Scientist: What is the starting design, and how does it sit on its target?
The target, an NTPase from Actinomycetota: MSNNFLISGKPGSGKTTLVTKVVAALDTAGFKAGGFVTEEIKEGSTRVGFAVRDLKGDEAVLAHMNYKGKPRVGKYGVDLNAFEEIALAALRLGRDEADFLVADEIGRMEIKSDTFRATVLEVMNSVLPLLATIPEAGDEFISDLKRRDDIEVYIINTRNRDELEGVIYEAMREKLSC
The starting design, a 69-residue minibinder: SMSGRGREVEAEIAEFERQLRAGASAEEARRILRRLNELEDQLSREDKRLLSRAYLKARRLVRAVIAAQ

Here is the predicted structure of the unmutated complex.
């Protein structure tokens, strides 16, 4: 039985919304999440960056078009230090205080952090279930994660995202209900 | 199949569950959590997979004891 639940899909396919709904449903059932999510930063209708937020509400800018330094992904500069401060702390605290962990997203920006890549492997090898989002296509690290024998991959699209909520909830609930 | 070390850890988890159900203090529950983490670091991936339900159950009992304070 898989311990890691990975939601794969294109940008804008609803991965974060799906994670948020599954987390809320599991919380209603009495199972506490730890970890982090990402959200778009918008000015009007224009996406200018991304924020990372732990599930207790602490947040930072993960990436922004106005950042001039490195690393970069597309038009966004990535603030790895700010990301690591939020995401690594959230995962560390969640290992002690949560029933399962959330990593939204294990994506192209986040994996620029070597420490985050190592932490992802530690989490996936632990007894705590992981609910994570990943890109549909990615570099070698993301491809290697998808080849593990301890994962379940759910491919989200506009036709199935409402149905996937129930499917993932039931799979995780079964794992969590000892 | 589970190793000999895995079976020893399984027995230790079962004892922790009994202690937690019998009215362990929050401080004792925190000690149990630390020990559970130490034991996990000693297990192979296969033993972790086989023991994951027992671990999750024990961890939930720890949190229930702490929350009752």
């Amino acid at each position: 039985m898989s311990n890691n639940f990975l939601i794969s899909g294109k940008p804008g396919s609803g991965k974060t919304t799906l994670v948020t709904k599954v987390v809320a449903a599991l919380d209603t059932a009495g199972f506490k999440a730890g970890g982090f999510v990402t959200e778009e930063i918008k000015e009007g209708s224009t996406r200018v960056g991304f924020a990372v937020r732990d599930l207790k509400g602490d947040e930072a800018v993960l990436a922004h078009m106005n950042y001039k330094g490195k690393p970069r992904v597309g038009k966004y500069g990535v603030d790895l230090n700010a990301f690591e401060e939020i995401a690594l702390a959230a995962l560390r605290l969640g290992r002690d205080e949560a029933d399962f962990l959330v990593a939204d997203e294990i994506g192209r920006m986040e994996i620029k952090s070597d420490t985050f890549r190592a932490t992802v492997l530690e989490v996936m090898n632990s007894v705590l279930p992981l609910l994570a989002t990943i890109p549909e296509a990615g570099d070698e690290f993301i491809s290697d994660l998808k080849r593990r024998d301890d994962i379940e991959v759910y491919i989200i699209n506009t036709r199935n995202r409402d149905e996937l909520e129930g499917v993932i909830y039931e799979a995780m609930r079964e794992k969590l209900s000892c | 199949s589970m190793s000999g070390r895995g079976r020893e850890v399984e027995a230790e988890i079962a004892e922790f569950e009994r202690q937690l159900r019998a009215g362990a203090s929050a401080e004792e529950a925190r000690r149990i959590l630390r020990r559970l983490n130490e034991l996990e670091d000693q297990l192979s991936r296969e033993d972790k997979r086989l023991l994951s339900r027992a671990y999750l159950k024990a961890r939930r009992l720890v949190r229930a004891v702490i929350a009752a304070q």

Colleague: The structures and outcomes here are all computed, and none is verified by measurement. The binder's second helix brings Leu33 and Asn37 to the target's Asp96, and Glu40 to its Val127. On the third helix, Tyr55, Leu56 and Arg59 cover the target's loop from Val127 to Pro129. To either side, Arg45 pairs with the target's Asp149 and Asp150, and Arg60 and Arg63 with its Asp99.

Scientist: Does the binder bind better with Asn37→Asp?

Colleague: No, it is predicted to bind worse. Asn37 hydrogen-bonds to the target's Asp96. Aspartate gives up that bond and sets one negative charge beside another, a likely source of repulsion. We keep the starting design.

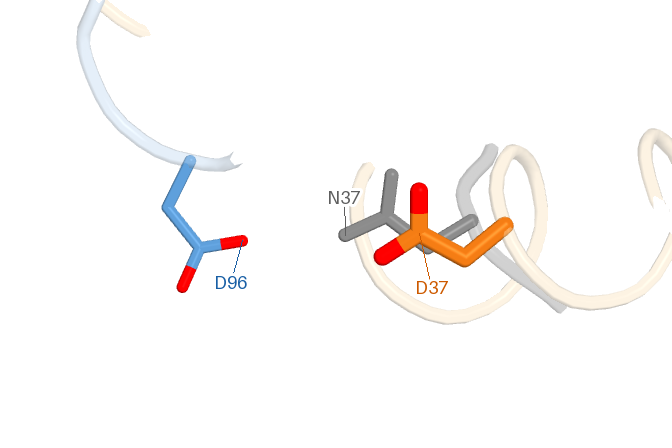
Asn37→Asp beside Asp96, with the old side chain gray, the new one orange and target residues blue. Only one of the repeated predictions is pictured each time, with dashes for its possible hydrogen bonds; the text counts only contacts that most of the models share.

Scientist: Do Arg49→Met, Tyr55→Arg and Leu56→Met give the target a stronger partner?

Colleague: No, a far weaker one in the predictions, with no reliable placement. Arg49 has no steady contact, but Tyr55 rests on the target's Val127, and Leu56 on its Pro129 and Cys178. Disturbing that nonpolar patch may be the cause, though no substitution is isolated.

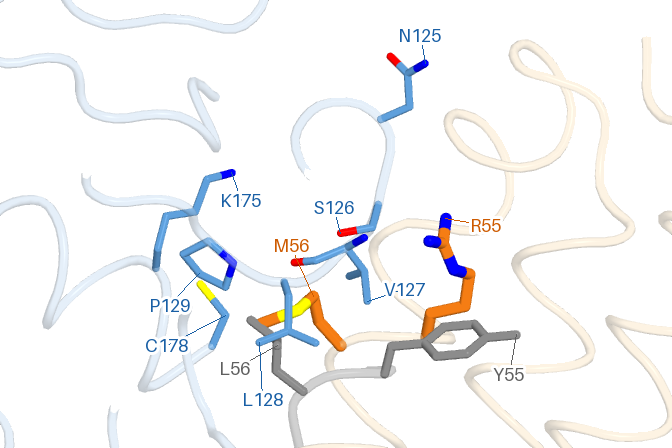
Leu56→Met and Tyr55→Arg with the target's Val127, Pro129 and Cys178.

Scientist: What is your verdict on Arg63→Leu: a help, a hindrance, or neither?

Colleague: Neither, by prediction, so it is left out. Leucine gives up the salt bridge to the target's Asp99, but still lies against Glu97 and adds Ala98. That packing may offset the loss.

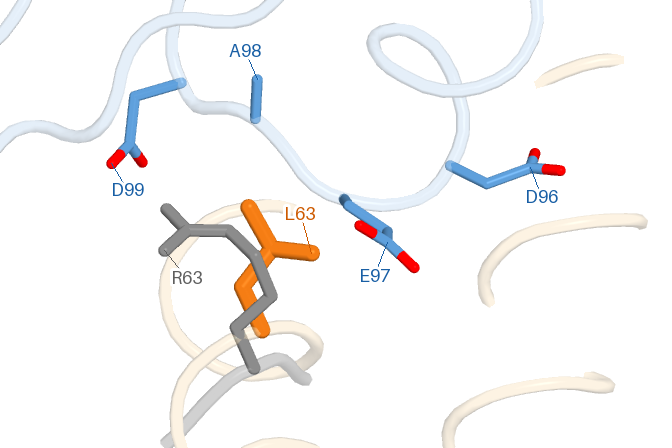
Arg63→Leu near the target's Glu97, Ala98 and Asp99.

Scientist: Is the Tyr55→Phe mutant a gain or a loss?

Colleague: A predicted gain, making it the best design so far. Either ring sits on the target's Val127, and dropping the hydroxyl plausibly suits that nonpolar neighbour. The binder's Ser52 now meets Val127 too, and Leu56 reaches the target's Leu128.

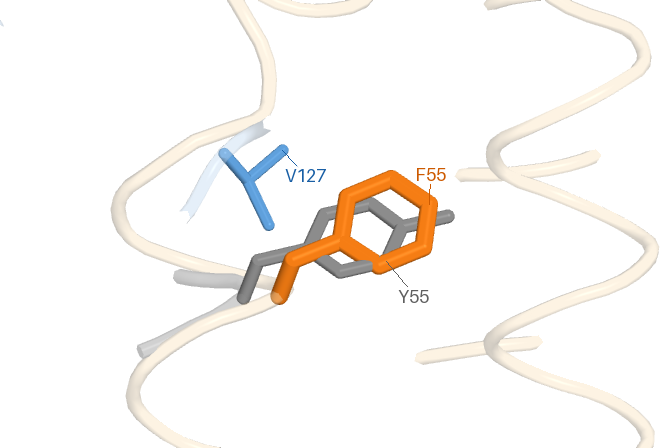
Tyr55→Phe against the target's Val127.

Scientist: Should I worry that Ala14→Asp, Lys48→Ala and Leu56→Arg might wreck binding?

Colleague: Yes, binding is predicted to worsen sharply, and the pose becomes uncertain. Ala14, on the first helix, makes no regular target contact. Alanine cannot replace Lys48's hydrogen bond to the target's Asn125 backbone, and arginine brings charge where Leu56 covers Leu128 and Pro129. Either could matter.

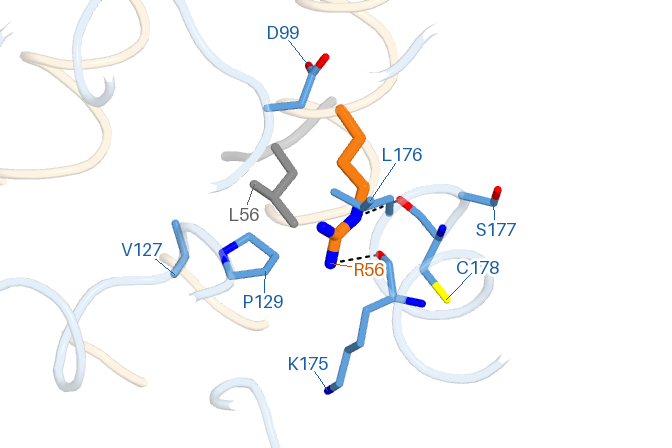
Leu56→Arg near the target's Val127, Pro129 and Cys178.

Scientist: Does it bind better with Arg53→Lys and Ile66→Lys?

Colleague: Yes, better in the model, and both are carried forward. Arg53 only grazes the target's C-terminal end, whereas lysine hydrogen-bonds to the backbone of Glu174 and Ser177 and lies against Lys175. Ile66 has no lasting contact, but Lys66 forms a salt bridge with the target's Glu97. The credit could belong to either or both.

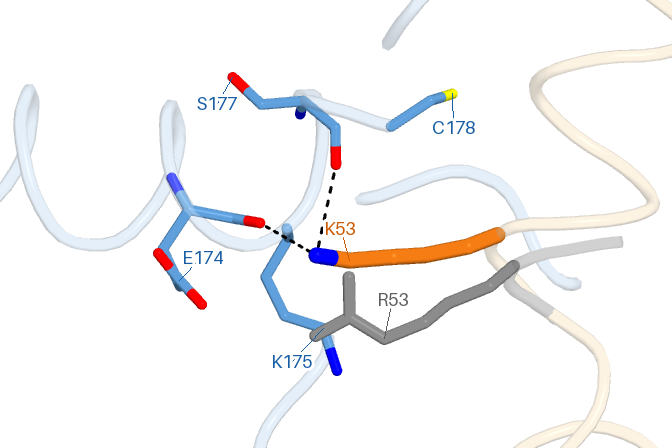
Arg53→Lys with the target's Glu174, Lys175, Ser177 and Cys178.

Scientist: Does Lys48→Arg make a stronger partner than the best design so far?

Colleague: No, an equivalent one is expected, so lysine stays. Its hydrogen bond to the target's Asn125 backbone gives way to a glancing contact, while the binder's Arg45 comes against Asn125, perhaps compensating.

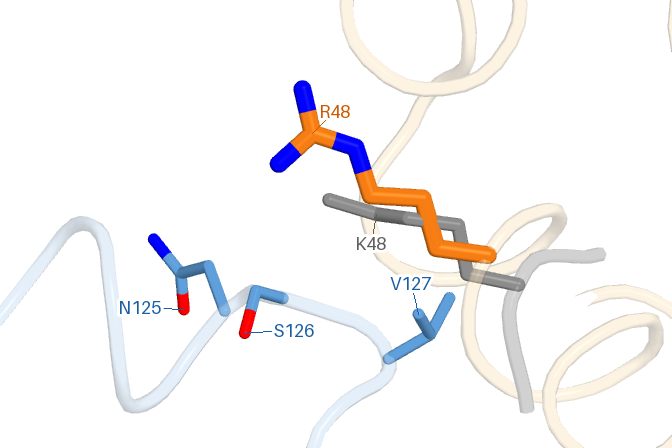
Lys48→Arg beside the target's Asn125, Ser126 and Val127.

Scientist: Is Gln19→Arg a help, a hindrance, or neither?

Colleague: Neither, really, in the predictions, and it is set aside. On the first helix, neither side chain engages the target consistently.

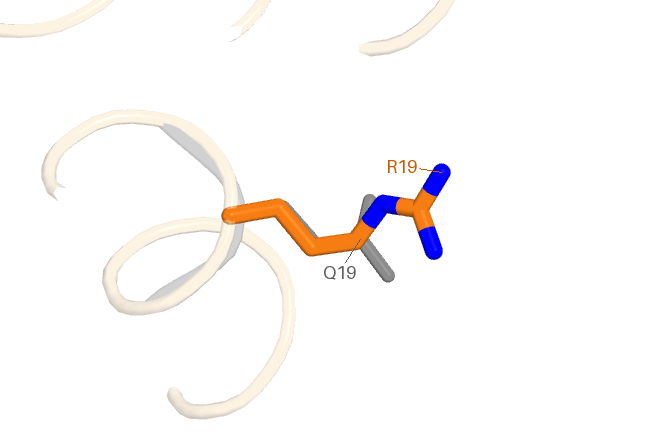
Gln19→Arg, with no target residue close enough to draw.

Scientist: Is Gln19→Arg together with Leu56→Arg a gain or a loss?

Colleague: A predicted loss. Gln19→Arg is neutral alone, which points to position 56. Leucine covers the target's Val127, Leu128 and Pro129. Arginine hydrogen-bonds to the backbone of Val127 and Lys175 but leaves Leu128 and Pro129, and the binder's Lys53 loses its backbone bonds. The new bonds apparently cannot repay those losses.

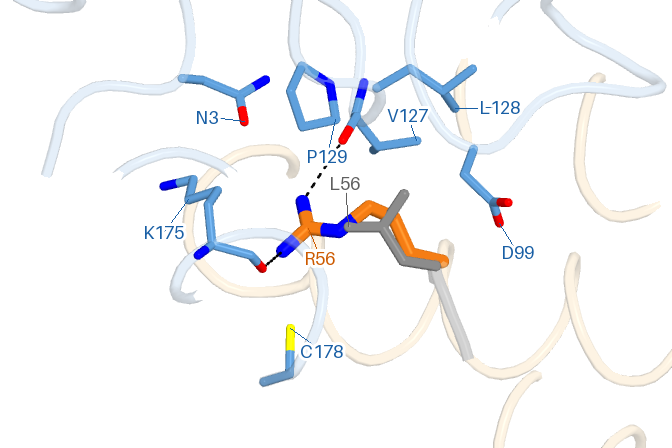
Leu56→Arg among the target's Val127, Leu128, Pro129 and Lys175.

Scientist: Should I worry about combining Gln19→Arg, Lys48→Arg and Ser52→Ala?

Colleague: No, that is expected to enhance binding, and all three enter the best design so far. Arg19 remains out of contact. Arg48 keeps lysine's bond to the target's Asn125 backbone, and the binder's Arg45 gains a hydrogen bond to Asn125. Ala52 touches the target's Val127 as serine does, without a polar hydroxyl. Since the other two are each neutral alone, alanine is the likely contributor, though the combination may matter.

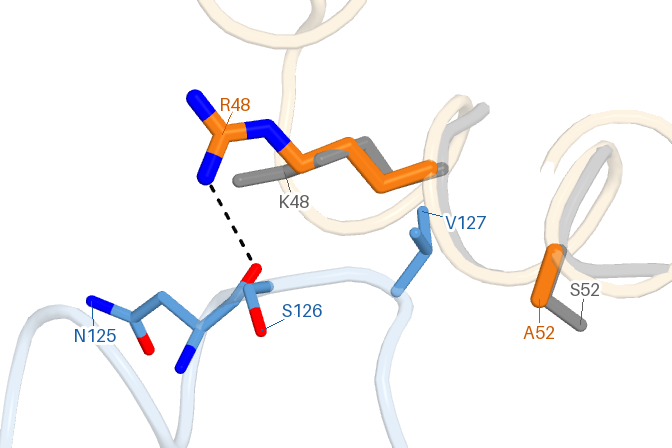
Lys48→Arg and Ser52→Ala with the target's Asn125, Ser126 and Val127.

Scientist: Does it bind better with Arg45→Glu, Arg49→Leu and Arg63→Lys?

Colleague: No, it is predicted to be far worse, with no dependable pose. In the best design so far, Arg45 and Arg49 both form salt bridges with the target's Asp149 and Asp150, and Arg63 with its Asp99. Lysine preserves charge, but leucine removes it and glutamate reverses it, so I suspect the mismatch with that aspartate pair.

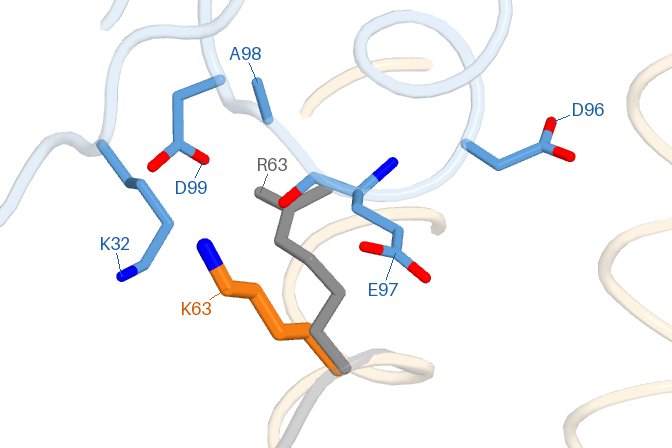
Arg63→Lys, laid onto the earlier design's pose, near the target's Glu97, Ala98 and Asp99.

Scientist: Do Asn37→Asp and Arg59→Trp give the target a stronger partner?

Colleague: No, a far weaker one is predicted, and the model cannot place it convincingly. Aspartate again replaces the binder's hydrogen-bonding partner for the target's Asp96. Arg59 bonds to the target's Arg95 backbone and lies on Leu128, a fit that a rigid, bulky ring may not reproduce. Its share of the loss is unknown.

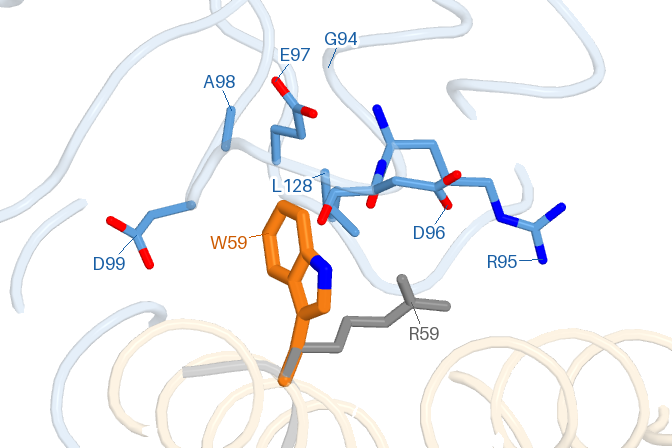
Arg59→Trp, laid onto the earlier design's pose, near the target's Arg95 and Leu128.

Scientist: What is your verdict on Asn37→Arg, Arg49→Phe and Leu56→Glu?

Colleague: A large predicted hindrance, leaving the pose unresolved. Arginine could suit the target's Asp96, but Asn37 also touches its positively charged Arg95. Phenylalanine cannot make Arg49's salt bridges, and glutamate puts charge on the nonpolar loop under Leu56. Any of these could contribute.

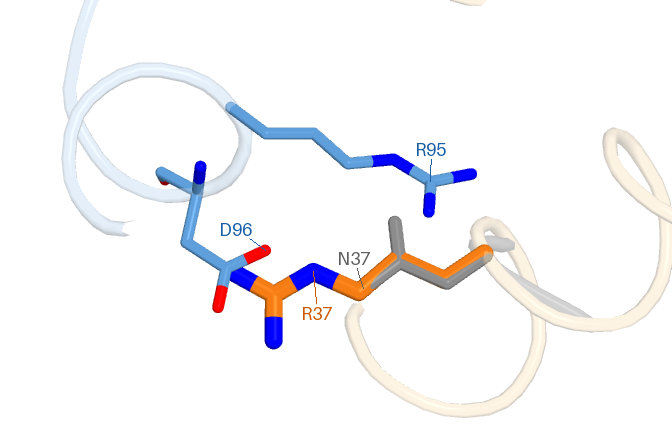
Asn37→Arg, laid onto the earlier design's pose, beside the target's Arg95 and Asp96.

Scientist: Is the mutant with Leu33→Met, Ala52→Leu and Lys53→Gln a gain or a loss?

Colleague: A large loss, as modelled. Methionine loosens Leu33's contact with the target's Asp96, and glutamine lacks Lys53's backbone bonds. Leu52 meets the target's Asn3 instead of Val127, perhaps because it is too big for alanine's spot. The binder's Arg60 also loses its bonds to the target's Gly30 and Asp99, so the damage is widespread.

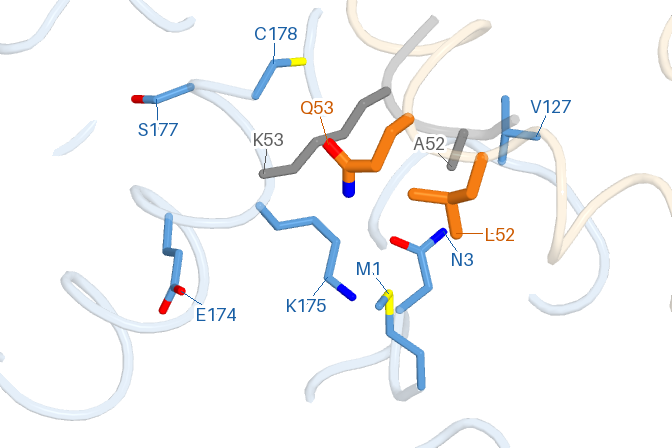
Lys53→Gln and Ala52→Leu with the target's Asn3, Val127, Glu174 and Ser177.

Scientist: Should I worry about Arg63→Tyr?

Colleague: Yes, predicted binding falls steeply. Tyrosine keeps the contact with the target's Glu97 and the bond to its Ala98 backbone, but loses the Asp99 salt bridge. Leucine loses that bridge harmlessly in the starting design, so charge alone is an incomplete explanation. The ring may shift the binder, as the distant bond from Arg45 to the target's Asn125 also disappears.

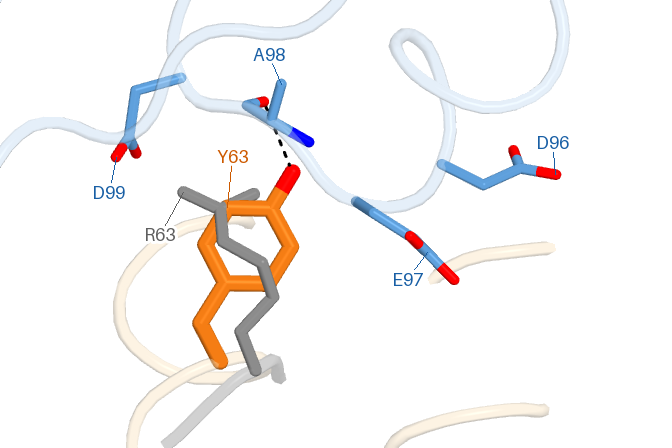
Arg63→Tyr near the target's Glu97, Ala98 and Asp99.

Scientist: Does it bind better with Arg48→Gly and Leu56→Ile?

Colleague: No, far worse by prediction. Glycine loses the bond to the target's Asn125 backbone and may loosen the helix. Isoleucine, branched closer to the backbone than leucine, keeps the target's Pro129 but leaves Val127 and Leu128. Shape may matter here, though the two effects cannot be separated.

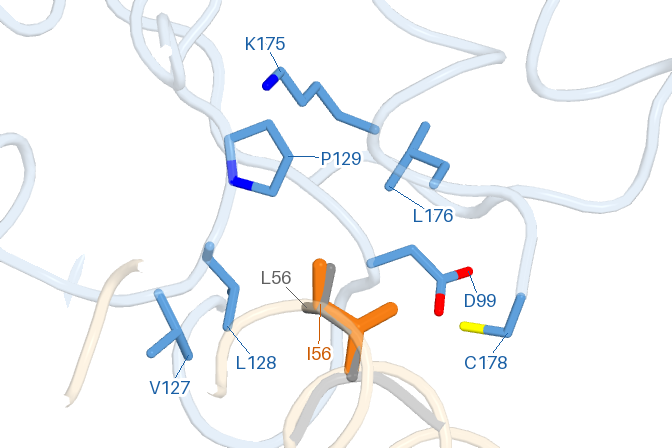
Leu56→Ile beside the target's Val127, Leu128 and Pro129.

Scientist: Do Leu33→Tyr and Phe55→Val make a stronger partner?

Colleague: No, the predicted partner is far weaker. Tyr33 adds hydrogen bonds to the target's Asp96 and Arg95 backbone, but the binder's Asn37 loses hold of both residues, and Asp41 loses its salt bridge to Arg95. Val55 still touches the target's Val127, with less surface to offer than a ring. Crowding at 33, reduced cover at 55, or both could explain it.

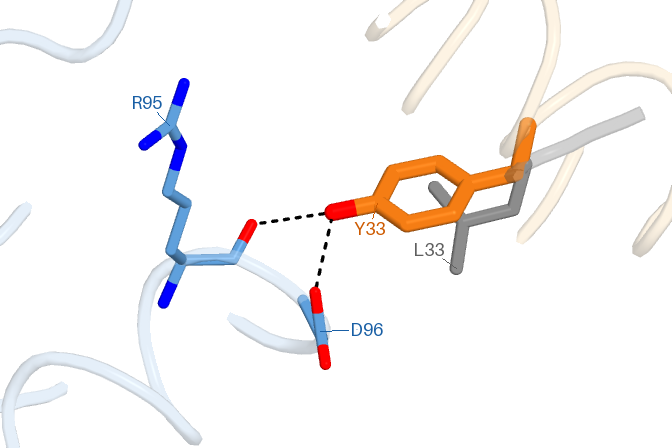
Leu33→Tyr beside the target's Arg95 and Asp96.

Scientist: Which design is best overall?

Colleague: The one carrying Gln19→Arg, Lys48→Arg, Ser52→Ala, Arg53→Lys, Tyr55→Phe and Ile66→Lys. It is predicted to bind far better than the start, with a confidently modelled interface, although Lys66's salt bridge is no longer among its steady contacts.
Its sequence: SMSGRGREVEAEIAEFERRLRAGASAEEARRILRRLNELEDQLSREDRRLLAKAFLKARRLVRAVKAAQ

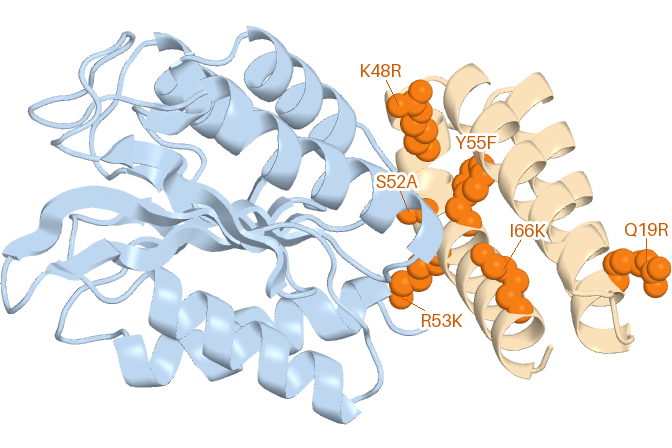
The final complex, with the target pale blue, the binder pale orange and side chains that differ from the start as orange spheres.

Scientist: So what does this target want from a binder?

Colleague: The predictions favor a nonpolar centre over the target's Val127 to Pro129: phenylalanine at 55, leucine at 56 and probably a small alanine at 52. Around it, they favor positive side chains, with Arg45 and Arg49 facing the target's Asp149 and Asp150, and Arg60 and Arg63 facing Asp99, though leucine at 63 is tolerated in the starting design. Lysine or arginine at 48, Lys53 and Arg59 supply hydrogen bonds to the target's backbone. On the second helix, Leu33 and a neutral Asn37 meet the target's Asp96, while Glu40 and Asp41 pair with its Arg95.

They disfavor aspartate at 37, arginine at 56 and tyrosine at 63. Less certainly, since these changes come in groups, they argue against removing positive charge at 45 and 49, enlarging 52 or shrinking 55. Extra hydrogen bonds seem a poor trade when they displace existing packing or neighbouring bonds.